Researcher: A tryptophan sits on a strand at this site, near a helix rich in charged residues. The target is an SRPBCC family protein from Streptosporangiales, possibly just one domain of it.

The target sequence is: MRLLRGRVPSGLALQRGERPLASAPTRGGSHVVATTTALHLPTESGGFTRLPWEHVDQASWKDGWLHVHETSGGAEHHVRLTDPGSVPETVRERVTSTIAVSHHAKLPGGAKVRIAGRRPASGGDVRWSFVFDAGLDPDDPGLRAQAEQALQDLRRQTGL

The starting minibinder, 87 residues long, is: MRREFHAFKDGPLDLGGEPVARLRFTNEARAEIFRHEGDYILEIIVDRPDEPEILYVSRRTLRGALATAENVARFYRWRLLEKEVLE

Predicted complex (target, then binder):
Amino acid sequence: MRLLRGRVPSGLALQRGERPLASAPTRGGSHVVATTTALHLPTESGGFTRLPWEHVDQASWKDGWLHVHETSGGAEHHVRLTDPGSVPETVRERVTSTIAVSHHAKLPGGAKVRIAGRRPASGGDVRWSFVFDAGLDPDDPGLRAQAEQALQDLRRQTGL
Amino acid sequence: MRREFHAFKDGPLDLGGEPVARLRFTNEARAEIFRHEGDYILEIIVDRPDEPEILYVSRRTLRGALATAENVARFYRWRLLEKEVLE
């Protein structure tokens, strides 16, 4: 009897209908696993953190490192993959596929913001977010009011 | 598969492949439409002295993506200079 390799690591909990697309080994004997709906990243405790694709603001692959930044001013993840397989390309494709709208806008006064609307892979309404340029206070009421106006304009232009 | 990529970091996304449509407008604005994962992604870029302004919109059909490009142009009063559907 021969066992086929390429399946997900044991102990990975997938949701109903979630299918693995790519995996790569990490140091310490764990894996990064990209699925149809989420990126699964290893934890120090030996399990996985599940990150739905629509919760990813940015991802990059450089010099053997996968960098992932979450949307809500949240955690950054840095994972070394010396044998990456198709994980980097899969991450790029899945994050890009969440886009309903993305606009890099310059607000009155010169402040820059990225206005993004993403669709959950599981379905449902577009989720909107703002990412202000570095050095700006994201809680500044004036900036937020300008960003909300820009969002209203963007929704009018695109019909979303 | 070892290419550097950035999703929504800076500058235009690497959408892969060739566009299926191109439009050019006044005001240094241009658009391209790409097939991606069964959808169409409209990319509109307006060149500025400092940094480009970039808009991405996903639509289910090419016609929808083209209509969106024309809508954006009307909103900003850009005039269409060129339009190619490359298929």

How do they meet?

Modeller: Every structure and outcome here is computed, and none is measured. The binder's N-terminal loop lies by that tryptophan, target W61. Its fourth strand pairs with the target strand from A100 to H104, and its helix touches target Q157. Each candidate carries binder substitutions and is compared with the template, the best design so far.

Researcher: Is E37M likely to strengthen binding?

Modeller: Yes, the prediction improves. Binder loop residue E37 sits near target E93, another negative charge. Methionine rests against that glutamate instead, probably relieving repulsion. Binder F5 also gains a backbone hydrogen bond with target W61. E37M enters the template.

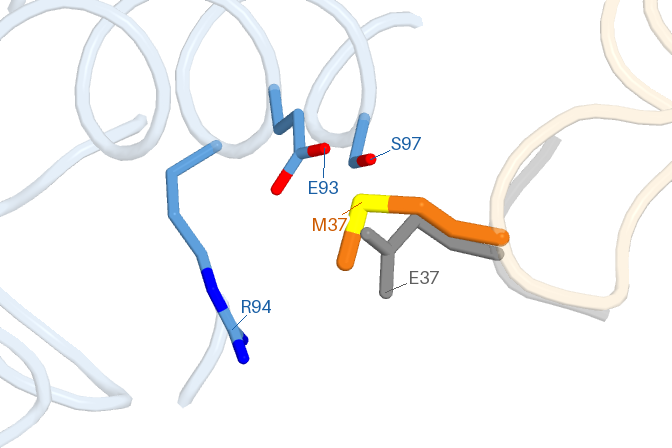
E37M is shown near target E93, R94 and S97, with the old side chain gray, the new one orange and target residues blue. Here and below, any dashes link polar atoms that lie close in one sampled model; the text counts only contacts that most of the models share.

Researcher: Label F5Y/L15I as a gain, a loss or neutral for binding.

Modeller: A predicted gain, and both are kept. In the N-terminal loop, Y5 retains target P88, R92 and the backbone bond to W61, but loses phenylalanine's contact with A59, S60 and V91. Position 15 goes from grazing target T96 to a backbone hydrogen bond with R92. Neither substitution can be credited separately.

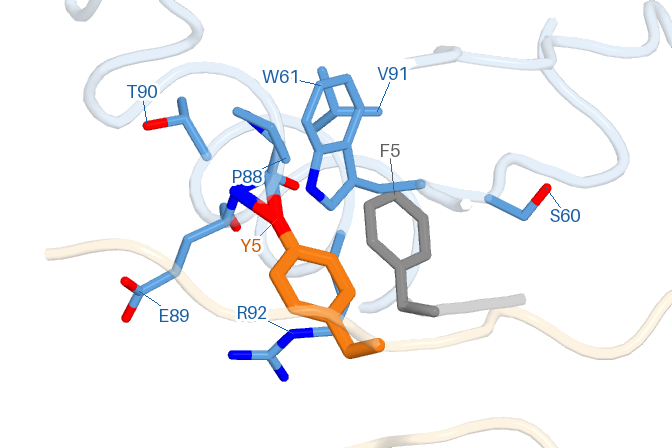
F5Y is shown with target W61, P88, V91 and R92.

Researcher: Is binding impaired by Y5F/D10E/E28N?

Modeller: Yes, it is predicted to be. F5 recovers its broader contacts, but E10, in the same loop, brings its negative charge near target D133, which may be unfavorable. Binder position 28 stays off the interface, and binder K9 leaves target Q58.

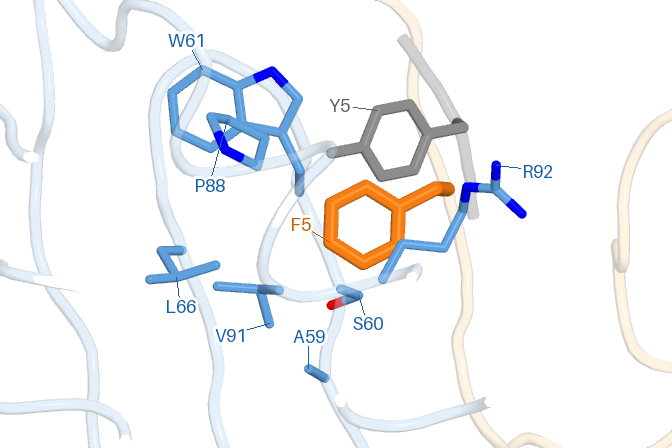
Y5F is shown with target A59, W61, P88 and R92.

Researcher: Rate Y5F/I54V as positive, negative or null for affinity.

Modeller: Strongly negative, by prediction. F5 touches target A59, S60, W61 and R92, but loses P88. On the binder's pairing strand, V54 keeps the backbone bond to target H104 and also leans against that residue. These small shifts don't explain so large a drop.

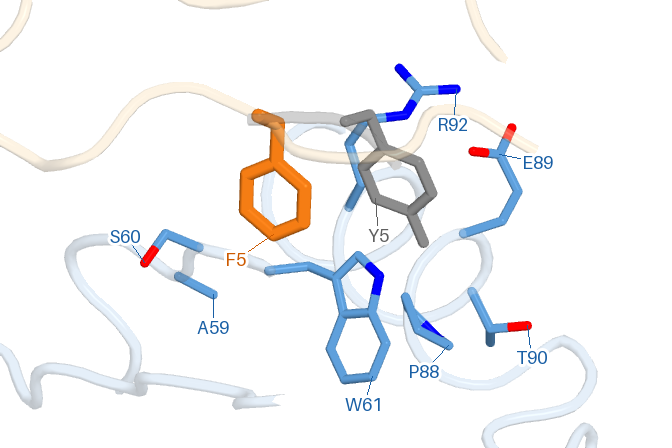
Y5F is shown with target A59, S60, W61, P88 and R92.

Researcher: Does Y5F alone sacrifice binding strength?

Modeller: Yes, predicted strength falls. Phenylalanine touches more of the target, including A59 and V91, though binder K9 again loses target Q58. This template therefore prefers tyrosine, for reasons the contacts leave unclear. The drop is smaller than with Y5F/I54V, suggesting that valine adds a cost in this background.

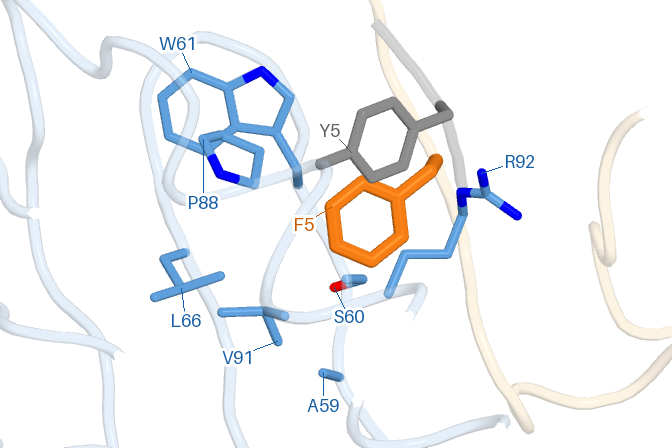
Y5F is shown with target A59, W61, V91 and R92.

Researcher: Is E4D/D14P/E53Y/F75Q likely to strengthen binding?

Modeller: No, it probably weakens it. In the binder loop, D4 touches target K62 but remains an acid near D63, while P14 settles against R92. Strand residue Y53 lies on target H103, and helix residue Q75 keeps Q157. Binder D50 loses its salt bridge to target K106, a possible cost, but no single substitution can be blamed.

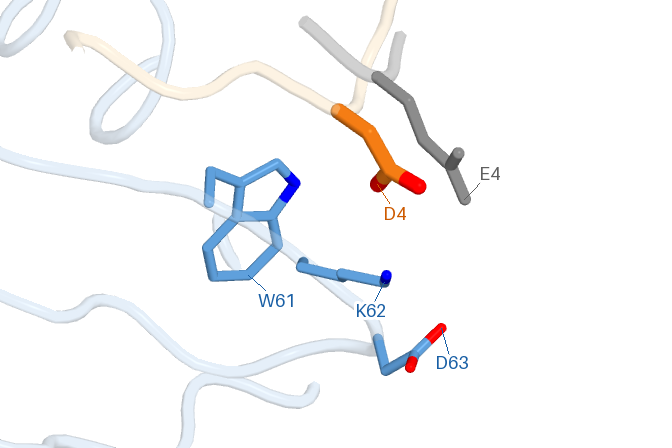
E4D is shown with target W61, K62 and D63.

Researcher: How would you label Y5F/A7L/G16P/Y76R: gain, loss or neutral?

Modeller: A computed gain, and the whole set joins the template. Binder A7 only skims the target, whereas L7 reaches R92 and V95 and bonds to the backbone of A59. Binder P16 rests on target R92, E93 and T96, where glycine hardly makes contact. On the binder helix, R76 preserves tyrosine's hydrogen bond to target Q157.

F5 spreads out as before, and binder F8 adds target D57, Q58 and I99. Since Y5F alone loses, the benefit presumably depends on its companions, perhaps through better nonpolar coverage of the target helix.

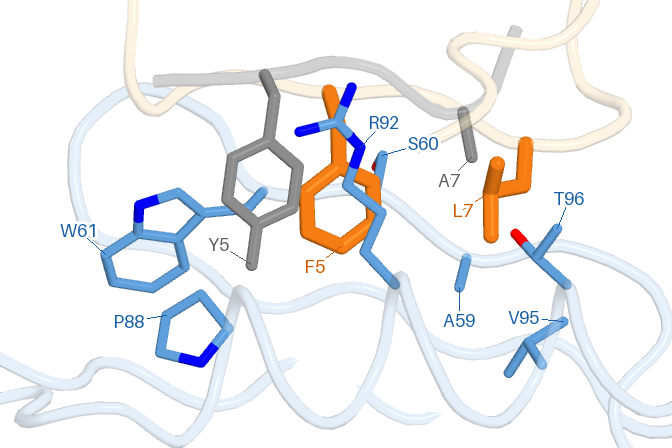
Y5F and A7L are shown with target A59, W61, R92 and V95.

Researcher: Does L7F/P52L/E53D impair binding?

Modeller: No, predicted binding is preserved, and the template stays. Binder F7 keeps target V95 and trades R92 for T96 and I99. Binder L52 adds contact with target H104, A105 and K112 and a backbone bond to K106. The shorter D53 still bonds to target H103 but loses A105, and binder D50's salt bridge disappears. Gains and losses may cancel.

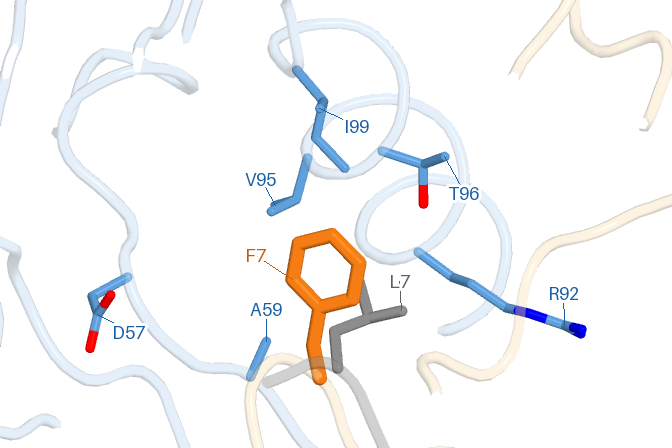
L7F is shown with target R92, V95, T96 and I99.

Researcher: Is N27G positive, negative or null for affinity?

Modeller: Null, most likely, so it is not adopted. Neither asparagine nor glycine at this binder loop position makes lasting contact with the target.

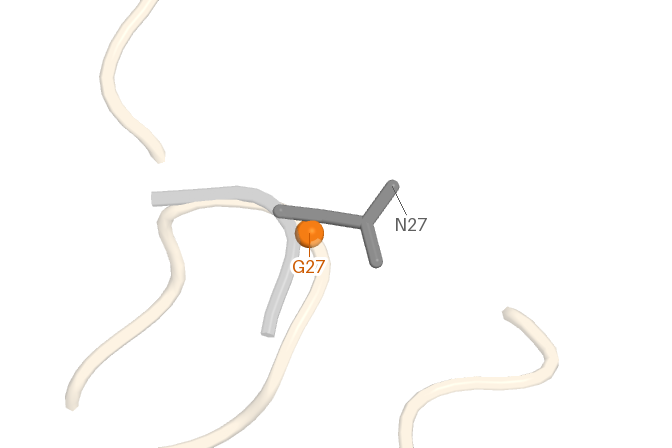
N27G is shown with no target residue close enough to draw.

Researcher: Is binding strength sacrificed with H6D/D10E?

Modeller: Yes, in the prediction. Loop residue D6 sits more firmly against target S60 than histidine does, and E10 just brushes target H104. Meanwhile binder F8 loses target D57, E51 its bond to H104, and E53 its contact with A105. The extra negative charge may suit this acid-bearing surface poorly, but neither substitution is isolated.

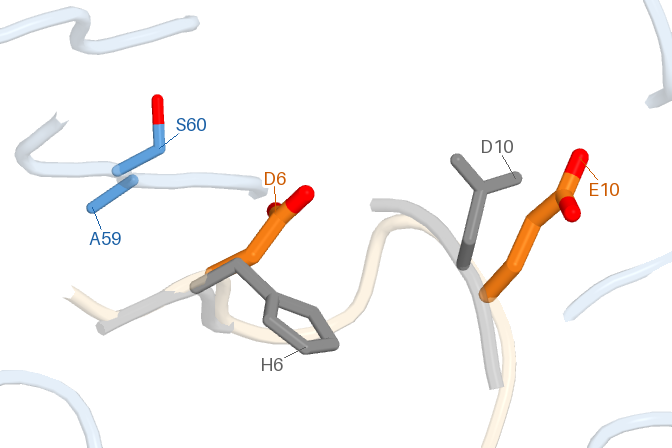
H6D and D10E are shown with target A59 and S60.

Researcher: Is F8L/H36L/M37H likely to strengthen binding?

Modeller: No, weaker binding is expected. Binder F8 spans target D57, Q58, I99, S102, R114 and R118, and leucine retains only Q58. On the binder's second strand, L36 cannot make histidine's hydrogen bonds to target S97 and the E93 backbone. Binder H37 does bond to E93, but that apparently fails to offset the missing ring and polar contacts.

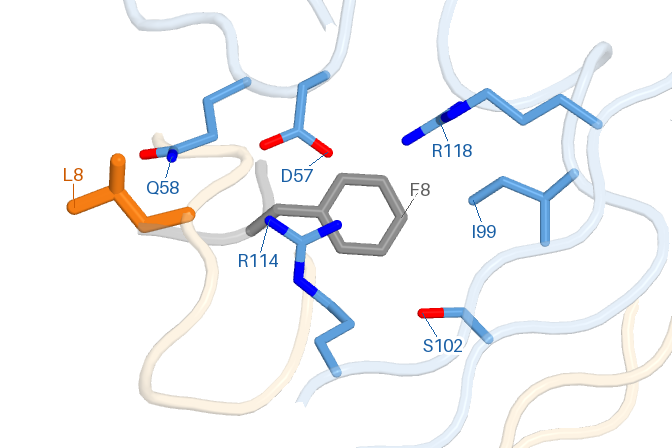
F8L is shown with target Q58, I99, S102, R114 and R118.

Researcher: Label L7I as a gain, a loss or neutral.

Modeller: Neutral, as modelled, so leucine stays. Isoleucine keeps target R92, V95 and the backbone bond to A59, although neighboring binder F8 loses D57 and Q58. This spot seems to accept either branched hydrophobic shape.

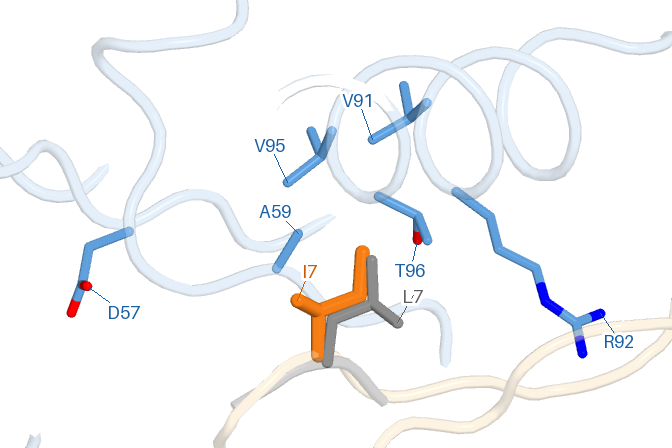
L7I is shown with target A59, R92 and V95.

Researcher: Is binding impaired by Y56F/S58D/R59P/F75A?

Modeller: Yes, severely, according to the prediction. Binder F56 and D58 keep their backbone pairing with target S102 and A100, and D58 adds a salt bridge to R119. But P59 loses arginine's hydrogen bond to the backbone of target T158, and A75 loses target R156. Proline lacks a backbone NH and may also distort the binder's strand, though its share of the loss is unknown.

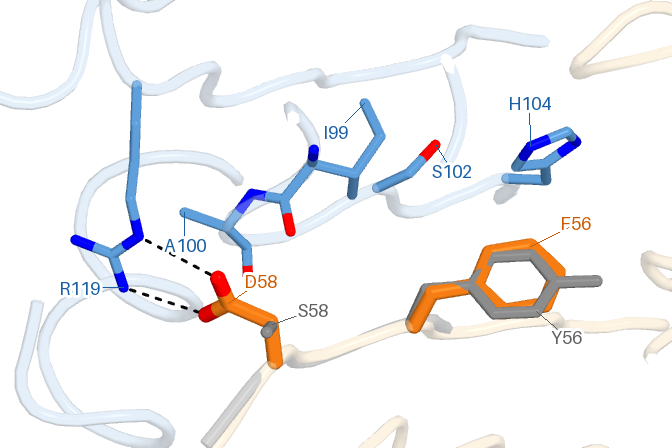
Y56F and S58D are shown with target A100, S102 and R119.

Researcher: Rate P12K/I15L/I54V for affinity: positive, negative or null?

Modeller: Positive, most likely, and this becomes the template. Binder position 12 stays clear of the target, L15 only grazes target T96, and V54 keeps isoleucine's backbone bond to H104. Elsewhere, binder H6 gains a hydrogen bond to target Q58 and E4 one to the D63 backbone, while F5 loses V91. The benefit may come indirectly from the loop resettling. I54V appears costly earlier, so its effect may depend on context.

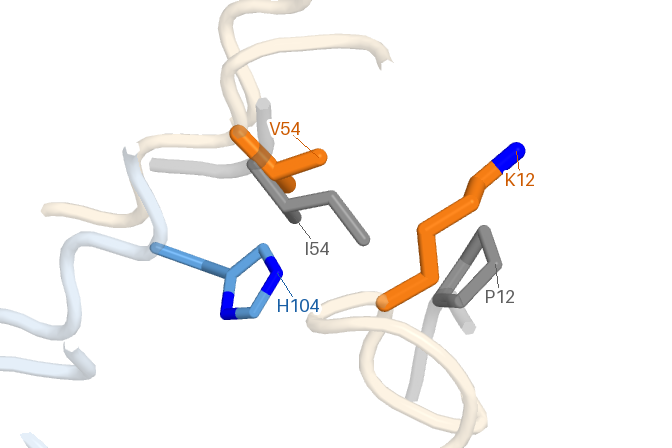
I54V and P12K are shown with target H104.

Researcher: Does E4L/L7Q/M37A/L55I sacrifice binding strength?

Modeller: Yes, modelled strength drops. Binder L4 gives up the bond to target D63, A37 largely lets go of E93, and strand residue I55 keeps H103 but loses L154. Binder Q7 retains target V95 and adds hydrogen bonds to T96 and the R92 backbone, while binder H6 loses Q58. The new polar contacts apparently don't cover these losses.

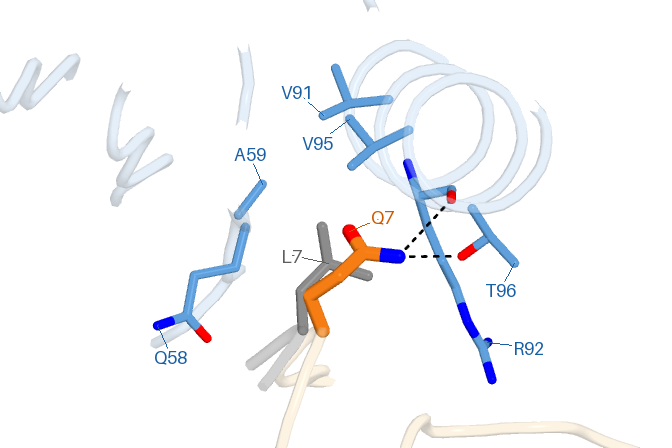
L7Q is shown with target A59, R92, V95 and T96.

Researcher: Is P16V/L55D/F75S likely to strengthen binding?

Modeller: No, it is probably neutral, and the template holds. Binder V16 touches target R92 as proline does. D55 exchanges hydrophobic contact with target L154 for hydrogen bonds to H103 and H104. S75 loses the ring's contact with target R156 and Q157. Either that ring is dispensable or the new bonds compensate.

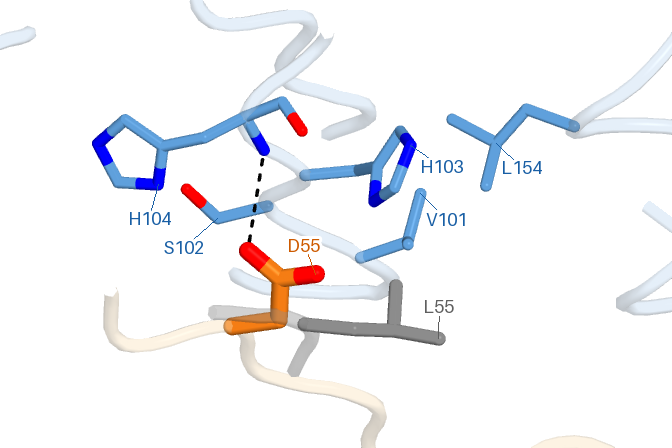
L55D is shown with target H103, H104 and L154.

Researcher: Would you label L7A/Y56M/F75L a gain, a loss or neutral?

Modeller: A large predicted loss. The smaller binder A7 still touches target V95 but loses the backbone bond to Q58. M56 keeps its pairing with target S102 and adds I99 and V101, while L75 retains R156 and Q157. Binder F5 loses target A59, and E4 its bond to D63. Reduced side-chain bulk may matter, but the contacts don't account for the size of the drop.

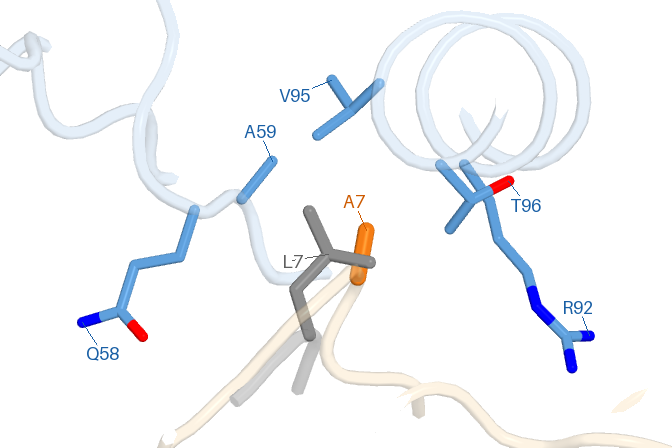
L7A is shown with target Q58, A59, R92 and V95.

Researcher: Which design comes out best overall?

Modeller: The template produced by P12K/I15L/I54V. It differs from the start by A7L/P12K/G16P/E37M/I54V/Y76R, with positions 5 and 15 back to their original residues. It is predicted to bind far better than the start, with a confidently modelled interface.

Its sequence is: MRREFHLFKDGKLDLPGEPVARLRFTNEARAEIFRHMGDYILEIIVDRPDEPEVLYVSRRTLRGALATAENVARFRRWRLLEKEVLE

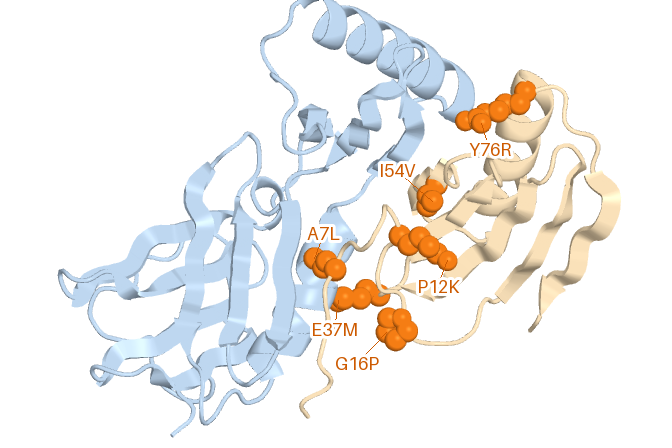
The final complex is shown with the target pale blue, the binder pale orange and side chains that differ from the start as orange spheres.

Researcher: What does this target want from a binder?

Modeller: The predictions favor a loop that pairs with the target backbone at A59 and W61 and covers the nearby helix. That means an aromatic at binder position 5 against target P88 and R92, leucine or isoleucine at 7 against V95, and phenylalanine at 8 against I99 and R114. A small nonpolar residue at 16 suits target R92. Binder H36 supplies hydrogen bonds near target E93 and S97, and methionine in place of glutamate at 37 is the clearest single improvement.

They also favor a strand pairing binder positions 54, 56 and 58 with target H104, S102 and A100. Binder D50 and E51 provide acids for target K106 and K112, while R59 and R76 donate hydrogen bonds to T158 and Q157. Positions 27, 55 and 75 seem more permissive.

Avoid an acid facing target E93. Be wary of shrinking binder F8, replacing Y56, removing H36's polar side chain or putting proline at 59, although those warnings come from combined substitutions. Extra contacts alone do not guarantee better predicted binding.